Target, an ACT domain-containing protein from Verrucomicrobiota: MEKAAIETSVPDPVKQFSIFMENKVGRLSDICRLFDEHQIHILALTTLDTTDCAITRVVVDDPQQARELLWEHSIAFSESEILAVEISGEHDVHRVLASLLQTEINVHYIYAFVSRPHGKSALAMNIEDMELAVHILNTHSHRVLSQRDISR

Starting binder, a nanobody (VHH): EVQLVESGGGLVKPGGSLRLSCAASGFTFSDYVMAWFRQAPGKEREFVSAILKGVMTPYARSVKGRFTISRDNAKNSLYLQMNSLRAEDTAVYYCAASKRPGDLDKPEFYDYWGQGTLVTVSS

Predicted starting complex, target first:
Amino acid sequence: MEKAAIETSVPDPVKQFSIFMENKVGRLSDICRLFDEHQIHILALTTLDTTDCAITRVVVDDPQQARELLWEHSIAFSESEILAVEISGEHDVHRVLASLLQTEINVHYIYAFVSRPHGKSALAMNIEDMELAVHILNTHSHRVLSQRDISR
Amino acid sequence: EVQLVESGGGLVKPGGSLRLSCAASGFTFSDYVMAWFRQAPGKEREFVSAILKGVMTPYARSVKGRFTISRDNAKNSLYLQMNSLRAEDTAVYYCAASKRPGDLDKPEFYDYWGQGTLVTVSS
Repeated sequence: MEKAAIETSVPDPVKQFSIFMENKVGRLSDICRLFDEHQIHILALTTLDTTDCAITRVVVDDPQQARELLWEHSIAFSESEILAVEISGEHDVHRVLASLLQTEINVHYIYAFVSRPHGKSALAMNIEDMELAVHILNTHSHRVLSQRDISR
Repeated sequence: EVQLVESGGGLVKPGGSLRLSCAASGFTFSDYVMAWFRQAPGKEREFVSAILKGVMTPYARSVKGRFTISRDNAKNSLYLQMNSLRAEDTAVYYCAASKRPGDLDKPEFYDYWGQGTLVTVSS
């Protein structure tokens, strides 16, 4: 029987950077090149274009170095925690979403990892109640990934 | 001498509206990232919204859709329109400025701060 005191927090949650850029040609490529030049690997990525700007969300294997690099280059960003869930096969995506929907947890957005951290796919999710979501996913035997699980 | 002076705080009932202003002097206002932070009693100072030199205006999720940040470079003024106010919006609201973009959420990356204006949302 699992003890509540042991699993009431989300240890070492995955970090996400929301990078704010002017909506100009080549800006996304410049960010990717910058990270690559500094051996920072992008594990998951999604973009949202608006009229005057682009917001690029990334998960990286070295958030400390990414933070310092973005600051050194005067790039505006916001760092946040994101829920990362391992996907064991095509049907797992549906099962993960169904588990969360039954509890009325608000999922703000979802995107896929482009890497396979332990040979398996994963989803990144921005979610309203991280602790409850982690508990429910664990109860349904889904693996929630920590930053340590995806970092080198 | 750089100065940021907030005004417009006060007491308002839940569901009400309030508009905060921040008058800036002592620097080239249009060159700066401007932001609002807030601090509730017993809590750390938290990000509310920022406005970059362009039109990009990030918001904390808790205020998105209810608060609108804006700036008037001709008047060296930053504004925060707060609608649909809730008890949890009660805090001292601070104006902040940074010449150099970085982690918009972190207070330590802002060079200048105002003294704050109190917003109380209660029945």

Numbering is sequential along each chain and follows no antibody scheme. The site spans target strand residues F20, F77 and S78, helix residues W71 and E72, and nearby loops. The binder's CDR3 lies along the target from W71 to E79, CDR2 sits around target F20 and C53, and framework R61 reaches target H108 and N126. All structures and outcomes here are computed predictions, untested by experiment.

## Candidate 1: L104F

L104F, in CDR3, leaves predicted affinity about level. The leucine rests against target F20 and A76 and forms a backbone hydrogen bond with F77. Phenylalanine keeps these contacts and adds packing against F77 and S78, while binder D103 and K106 gain hydrogen bonds to the target's E79 backbone. The extra contacts bring no clear benefit, and the starting design remains the incumbent.

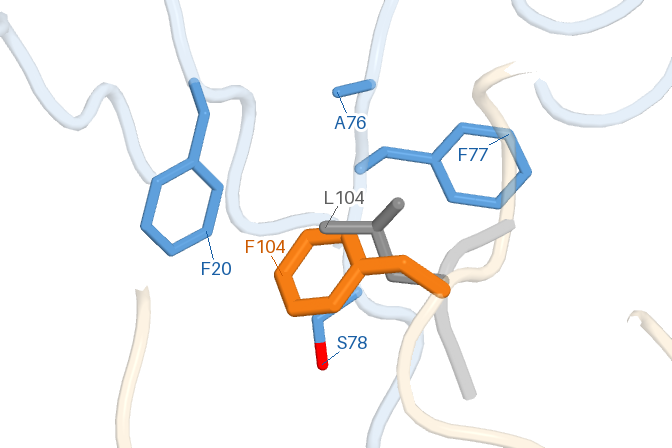
L104F beside target F20, A76, F77 and S78, with the old side chain gray, the new one orange and target residues blue. The close-ups each come from a single predicted structure, whose polar contacts are dashed; only those that persist from model to model count as bonds in the text.

## Candidate 2: P101I

With P101I in CDR3, predicted affinity falls sharply. Proline sits against target loop residues S74 and A76, whereas the isoleucine variant cannot be placed reliably. Its larger side chain may fit poorly against that loop.

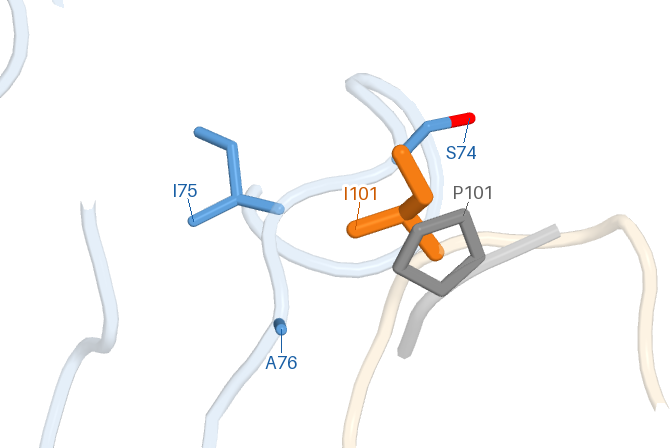
P101I overlaid on the incumbent's pose, near target S74, I75 and A76.

## Candidate 3: F109W

F109W, in CDR3, is predicted to be tolerated, without a clear gain. Both rings lean on target W71, so the larger aromatic surface apparently adds little. The incumbent keeps F109.

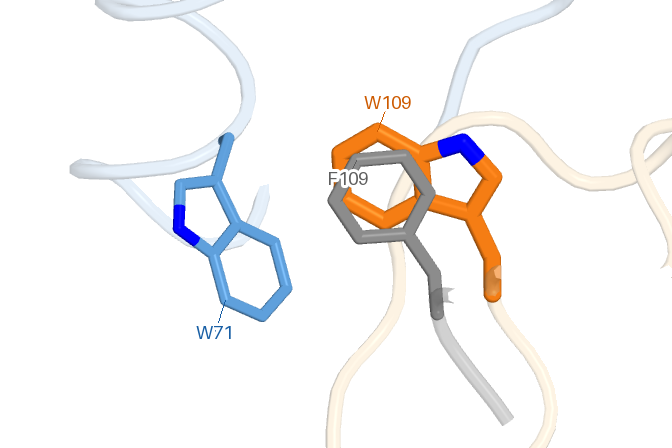
F109W next to target W71.

## Candidate 4: R100G

R100G is expected to reduce affinity greatly. This CDR3 arginine lies against target W71 and hydrogen-bonds to the backbone of W71 and E72. Glycine has no side chain to do either, which may be why no dependable binding mode emerges.

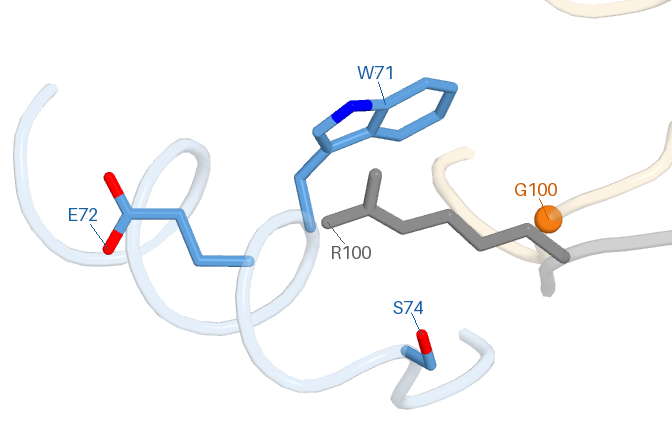
R100G with target W71, E72 and S74.

## Candidate 5: L104T

L104T underperforms the incumbent in silico by a wide margin. Its placement on the target is uncertain. Threonine is shorter and more polar than leucine, and probably cannot cover the nonpolar patch formed by target F20 and A76.

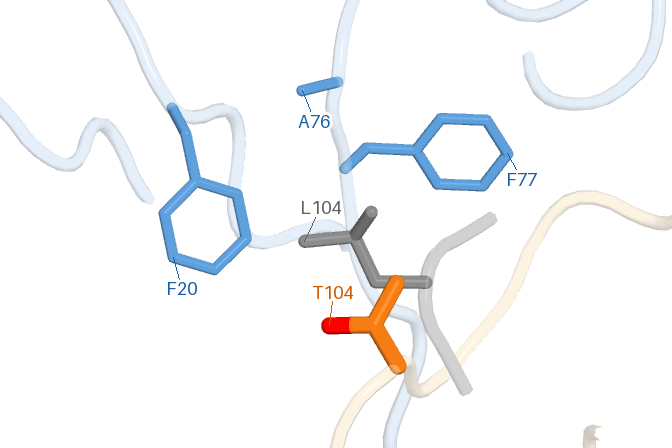
L104T near target F20, A76 and F77.

## Candidate 6: L104W

Predicted affinity is far lower with L104W. No reliable complex is obtained. Since leucine and phenylalanine both fit against target F20 and A76, tryptophan's double ring may exceed the available room.

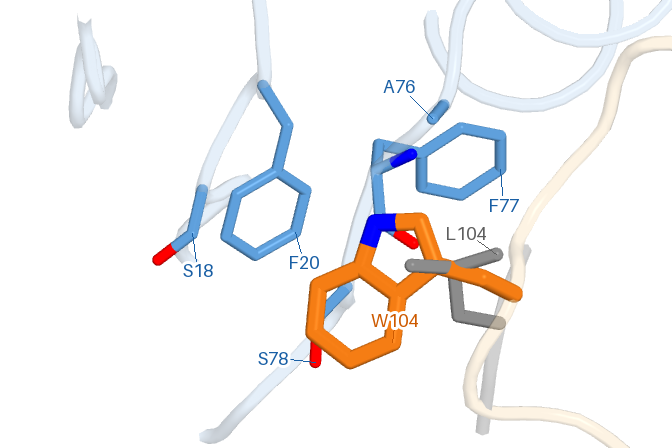
L104W laid onto the incumbent's pose, among target S18, F20, A76, F77 and S78.

## Candidate 7: R100Y

R100Y is predicted to be severely damaging. The variant has no well-defined position on the target. Tyrosine could in principle stack on target W71, but it seems unable to replace arginine's flexible reach and hydrogen bonding to the helix backbone.

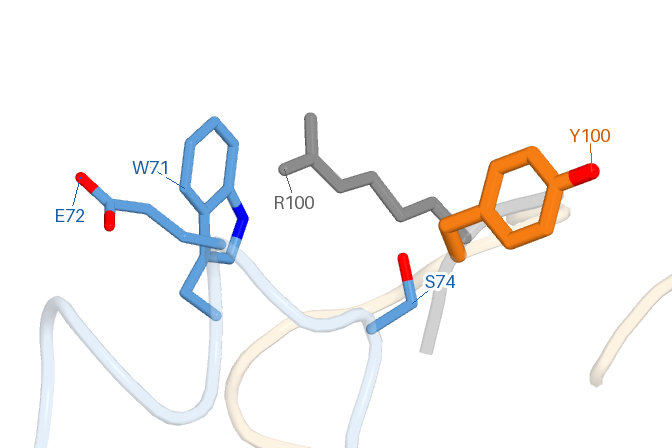
R100Y superimposed on the incumbent's pose, beside target W71, E72 and S74.

## Candidate 8: L104Y

With L104Y, predicted affinity falls steeply. The new contacts cannot be assigned with confidence. Tyrosine differs from the tolerated phenylalanine only by a hydroxyl, suggesting that this group lacks room or a polar partner near target F20 and A76.

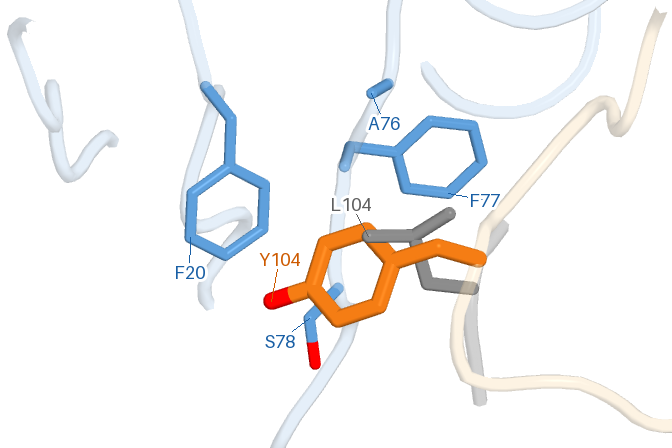
L104Y overlaid on the incumbent's pose, with target F20, A76, F77 and S78.

## Candidate 9: G102F

G102F, in CDR3, is expected to reduce affinity substantially. Glycine forms a backbone hydrogen bond with target F77, while the variant yields no trustworthy arrangement. Such a close approach between main chains probably leaves no space for a ring.

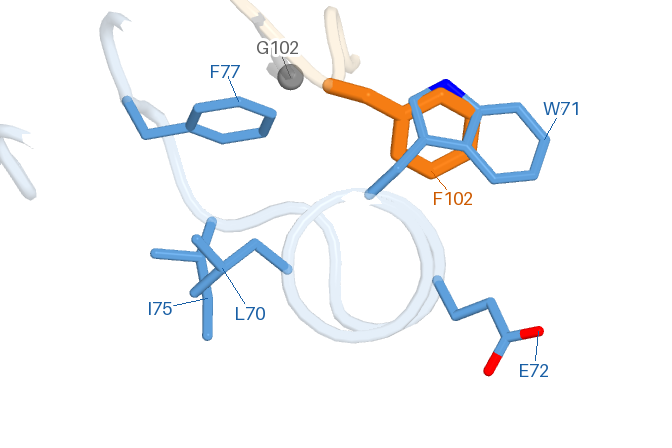
G102F laid onto the incumbent's pose, near target L70, W71, E72, I75 and F77.

## Candidate 10: F109Y

Predicted affinity rises with F109Y. Tyrosine contacts target W71 as phenylalanine does, so the contacts do not explain the gain, though the hydroxyl might suit a partly exposed position. This candidate becomes the incumbent.

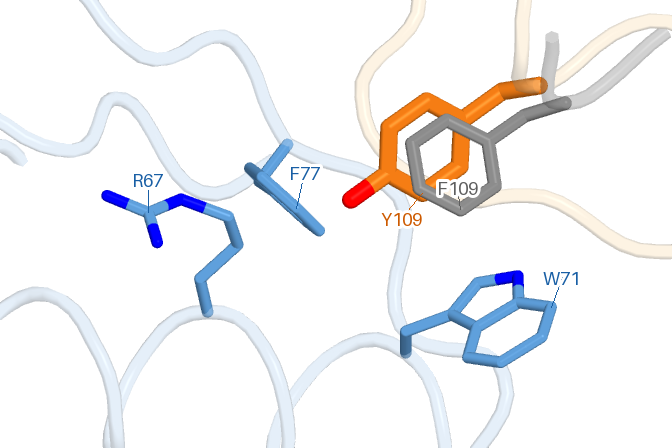
F109Y beside target R67, W71 and F77.

## Candidate 11: G102D

G102D strongly underperforms the new incumbent in silico. With no reliable placement, the fate of the backbone bond to target F77 is unknown. Aspartate is much smaller than phenylalanine, so even a modest side chain may crowd this spot, and its charge could add to the cost.

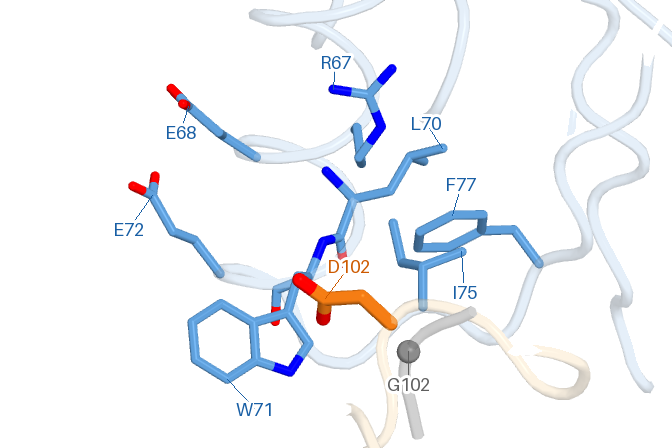
G102D superimposed on the incumbent's pose, among target residues including E68, W71, E72 and F77.

## Candidate 12: V55G

V55G, in CDR2, is predicted to be advantageous. Valine touches target D52, whereas glycine makes no lasting contact. Elsewhere, contacts seen in the starting design return: binder L52 meets target A76, and binder R100 hydrogen-bonds to the target's E72 backbone. Removing a nonpolar group beside an acidic residue, or freeing the loop, may help the binder settle. V55G joins F109Y in the incumbent.

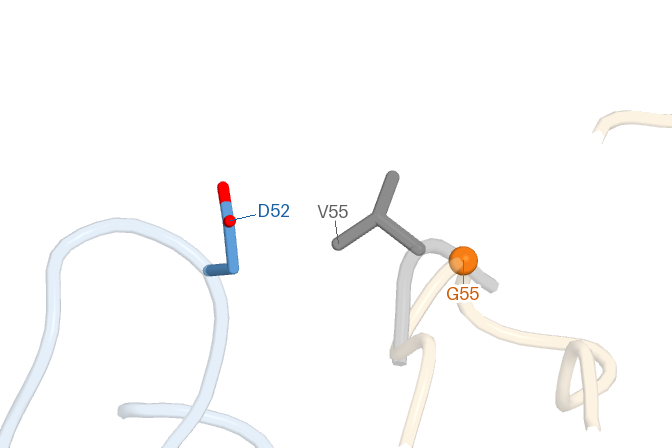
V55G next to target D52.

## Candidate 13: Y109H

Predicted affinity is much lower with Y109H. Histidine still lies against target W71. Binder G54 gains a backbone hydrogen bond to target E22, and binder M56 loses contact with target M21. These shifts do not readily explain so large a drop, but the smaller, more polar ring may be a poorer partner for W71. Y109 stays.

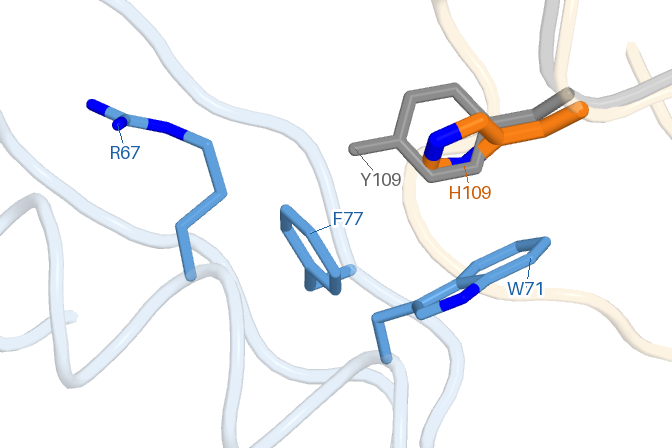
Y109H with target R67, W71 and F77.

## Candidate 14: L52I

L52I, in CDR2, performs on a par with the incumbent in silico. Leucine touches target A76, and isoleucine touches F20 instead. One nonpolar contact seems to compensate for the other, and the substitution is not carried forward.

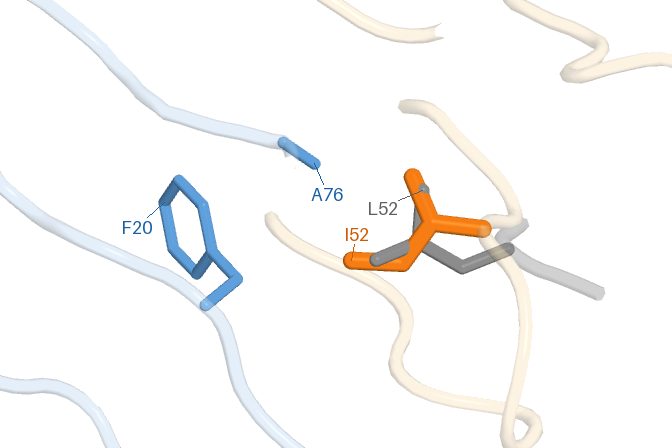
L52I near target F20 and A76.

## Candidate 15: P58H

P58H, in CDR2, is expected to enhance affinity. Histidine keeps proline's contact with target F20 and also reaches S78. Target E22 now meets binder L52 and accepts hydrogen bonds from the backbones of binder G54 and G55, although binder M56 loses target M21. The benefit may come from the ring's reach, a loop released from proline's constraint, or both. The incumbent takes on P58H.

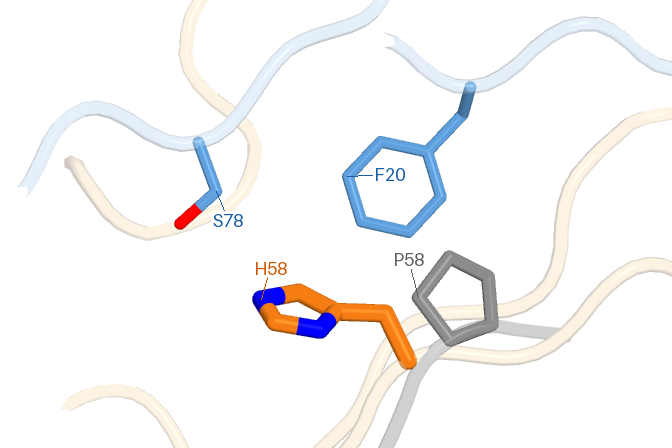
P58H beside target F20 and S78.

## Candidate 16: P101T

Predicted affinity is essentially unchanged by P101T. Threonine stays against target A76 and trades proline's packing on S74 for a backbone hydrogen bond to that residue. The proline ring thus appears dispensable if its replacement is compact. The incumbent retains P101.

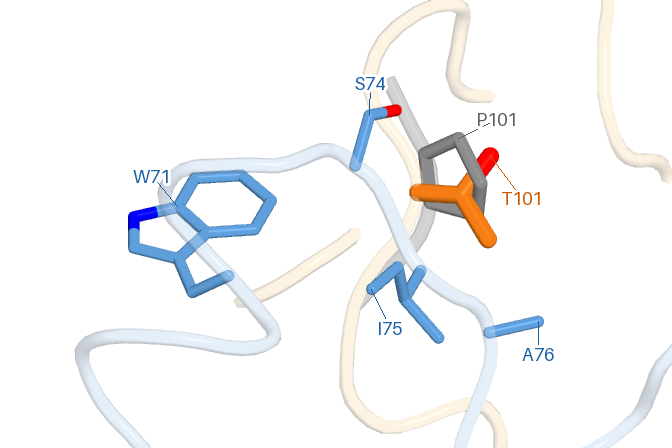
P101T with target W71, S74, I75 and A76.

## Candidate 17: G102Y

G102Y is predicted to be highly damaging. No convincing complex is modelled. As with phenylalanine and aspartate, the added side chain probably blocks the close approach that lets glycine pair with the backbone of target F77.

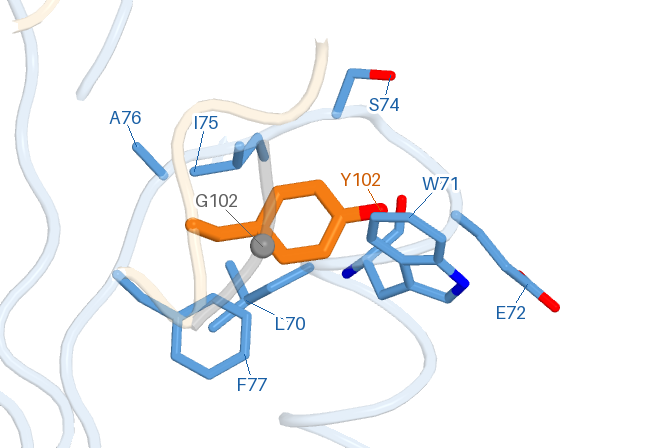
G102Y overlaid on the incumbent's pose, among target residues including W71, I75, A76 and F77.

## The resulting design

The best design overall carries V55G+P58H+F109Y. It far outperforms the starting design in silico, and its interface is predicted with confidence.

Its sequence: EVQLVESGGGLVKPGGSLRLSCAASGFTFSDYVMAWFRQAPGKEREFVSAILKGGMTHYARSVKGRFTISRDNAKNSLYLQMNSLRAEDTAVYYCAASKRPGDLDKPEYYDYWGQGTLVTVSS

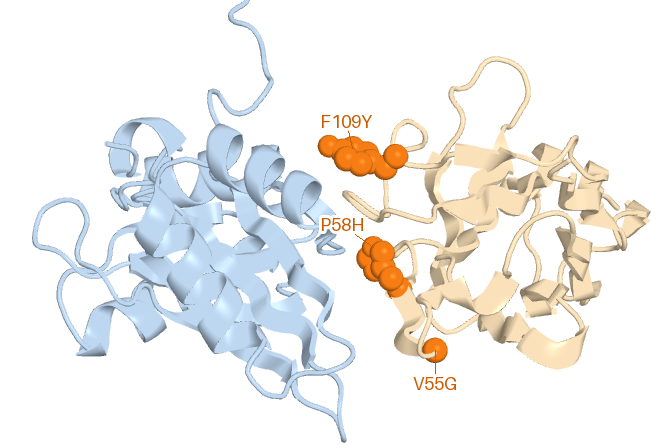
The whole complex, with the target pale blue, the binder pale orange and V55G+P58H+F109Y marked by orange spheres.

## What this target wants

The predictions favor a CDR3 whose backbone pairs with target F77 through binder positions 102 and 104. Position 102 favors glycine over every replacement tried, aromatic or acidic. Position 104 suits leucine or phenylalanine against target F20 and A76, while threonine, tyrosine and tryptophan are strongly disfavored.

Around target W71, the predictions favor arginine at binder position 100 over glycine or tyrosine. At position 109 tyrosine leads, phenylalanine and tryptophan are workable, and histidine is best avoided. Position 101 accepts a compact proline or threonine, but not isoleucine.

In CDR2, they favor glycine at 55 and histidine at 58, with the loop backbone hydrogen-bonding to target E22, and accept either leucine or isoleucine at 52. Binder M56 covers target F20 and C53 to I55, binder R61 bonds to target N126, and binder D105 bonds to target S78. These three are never varied, so their side-chain preferences remain untested.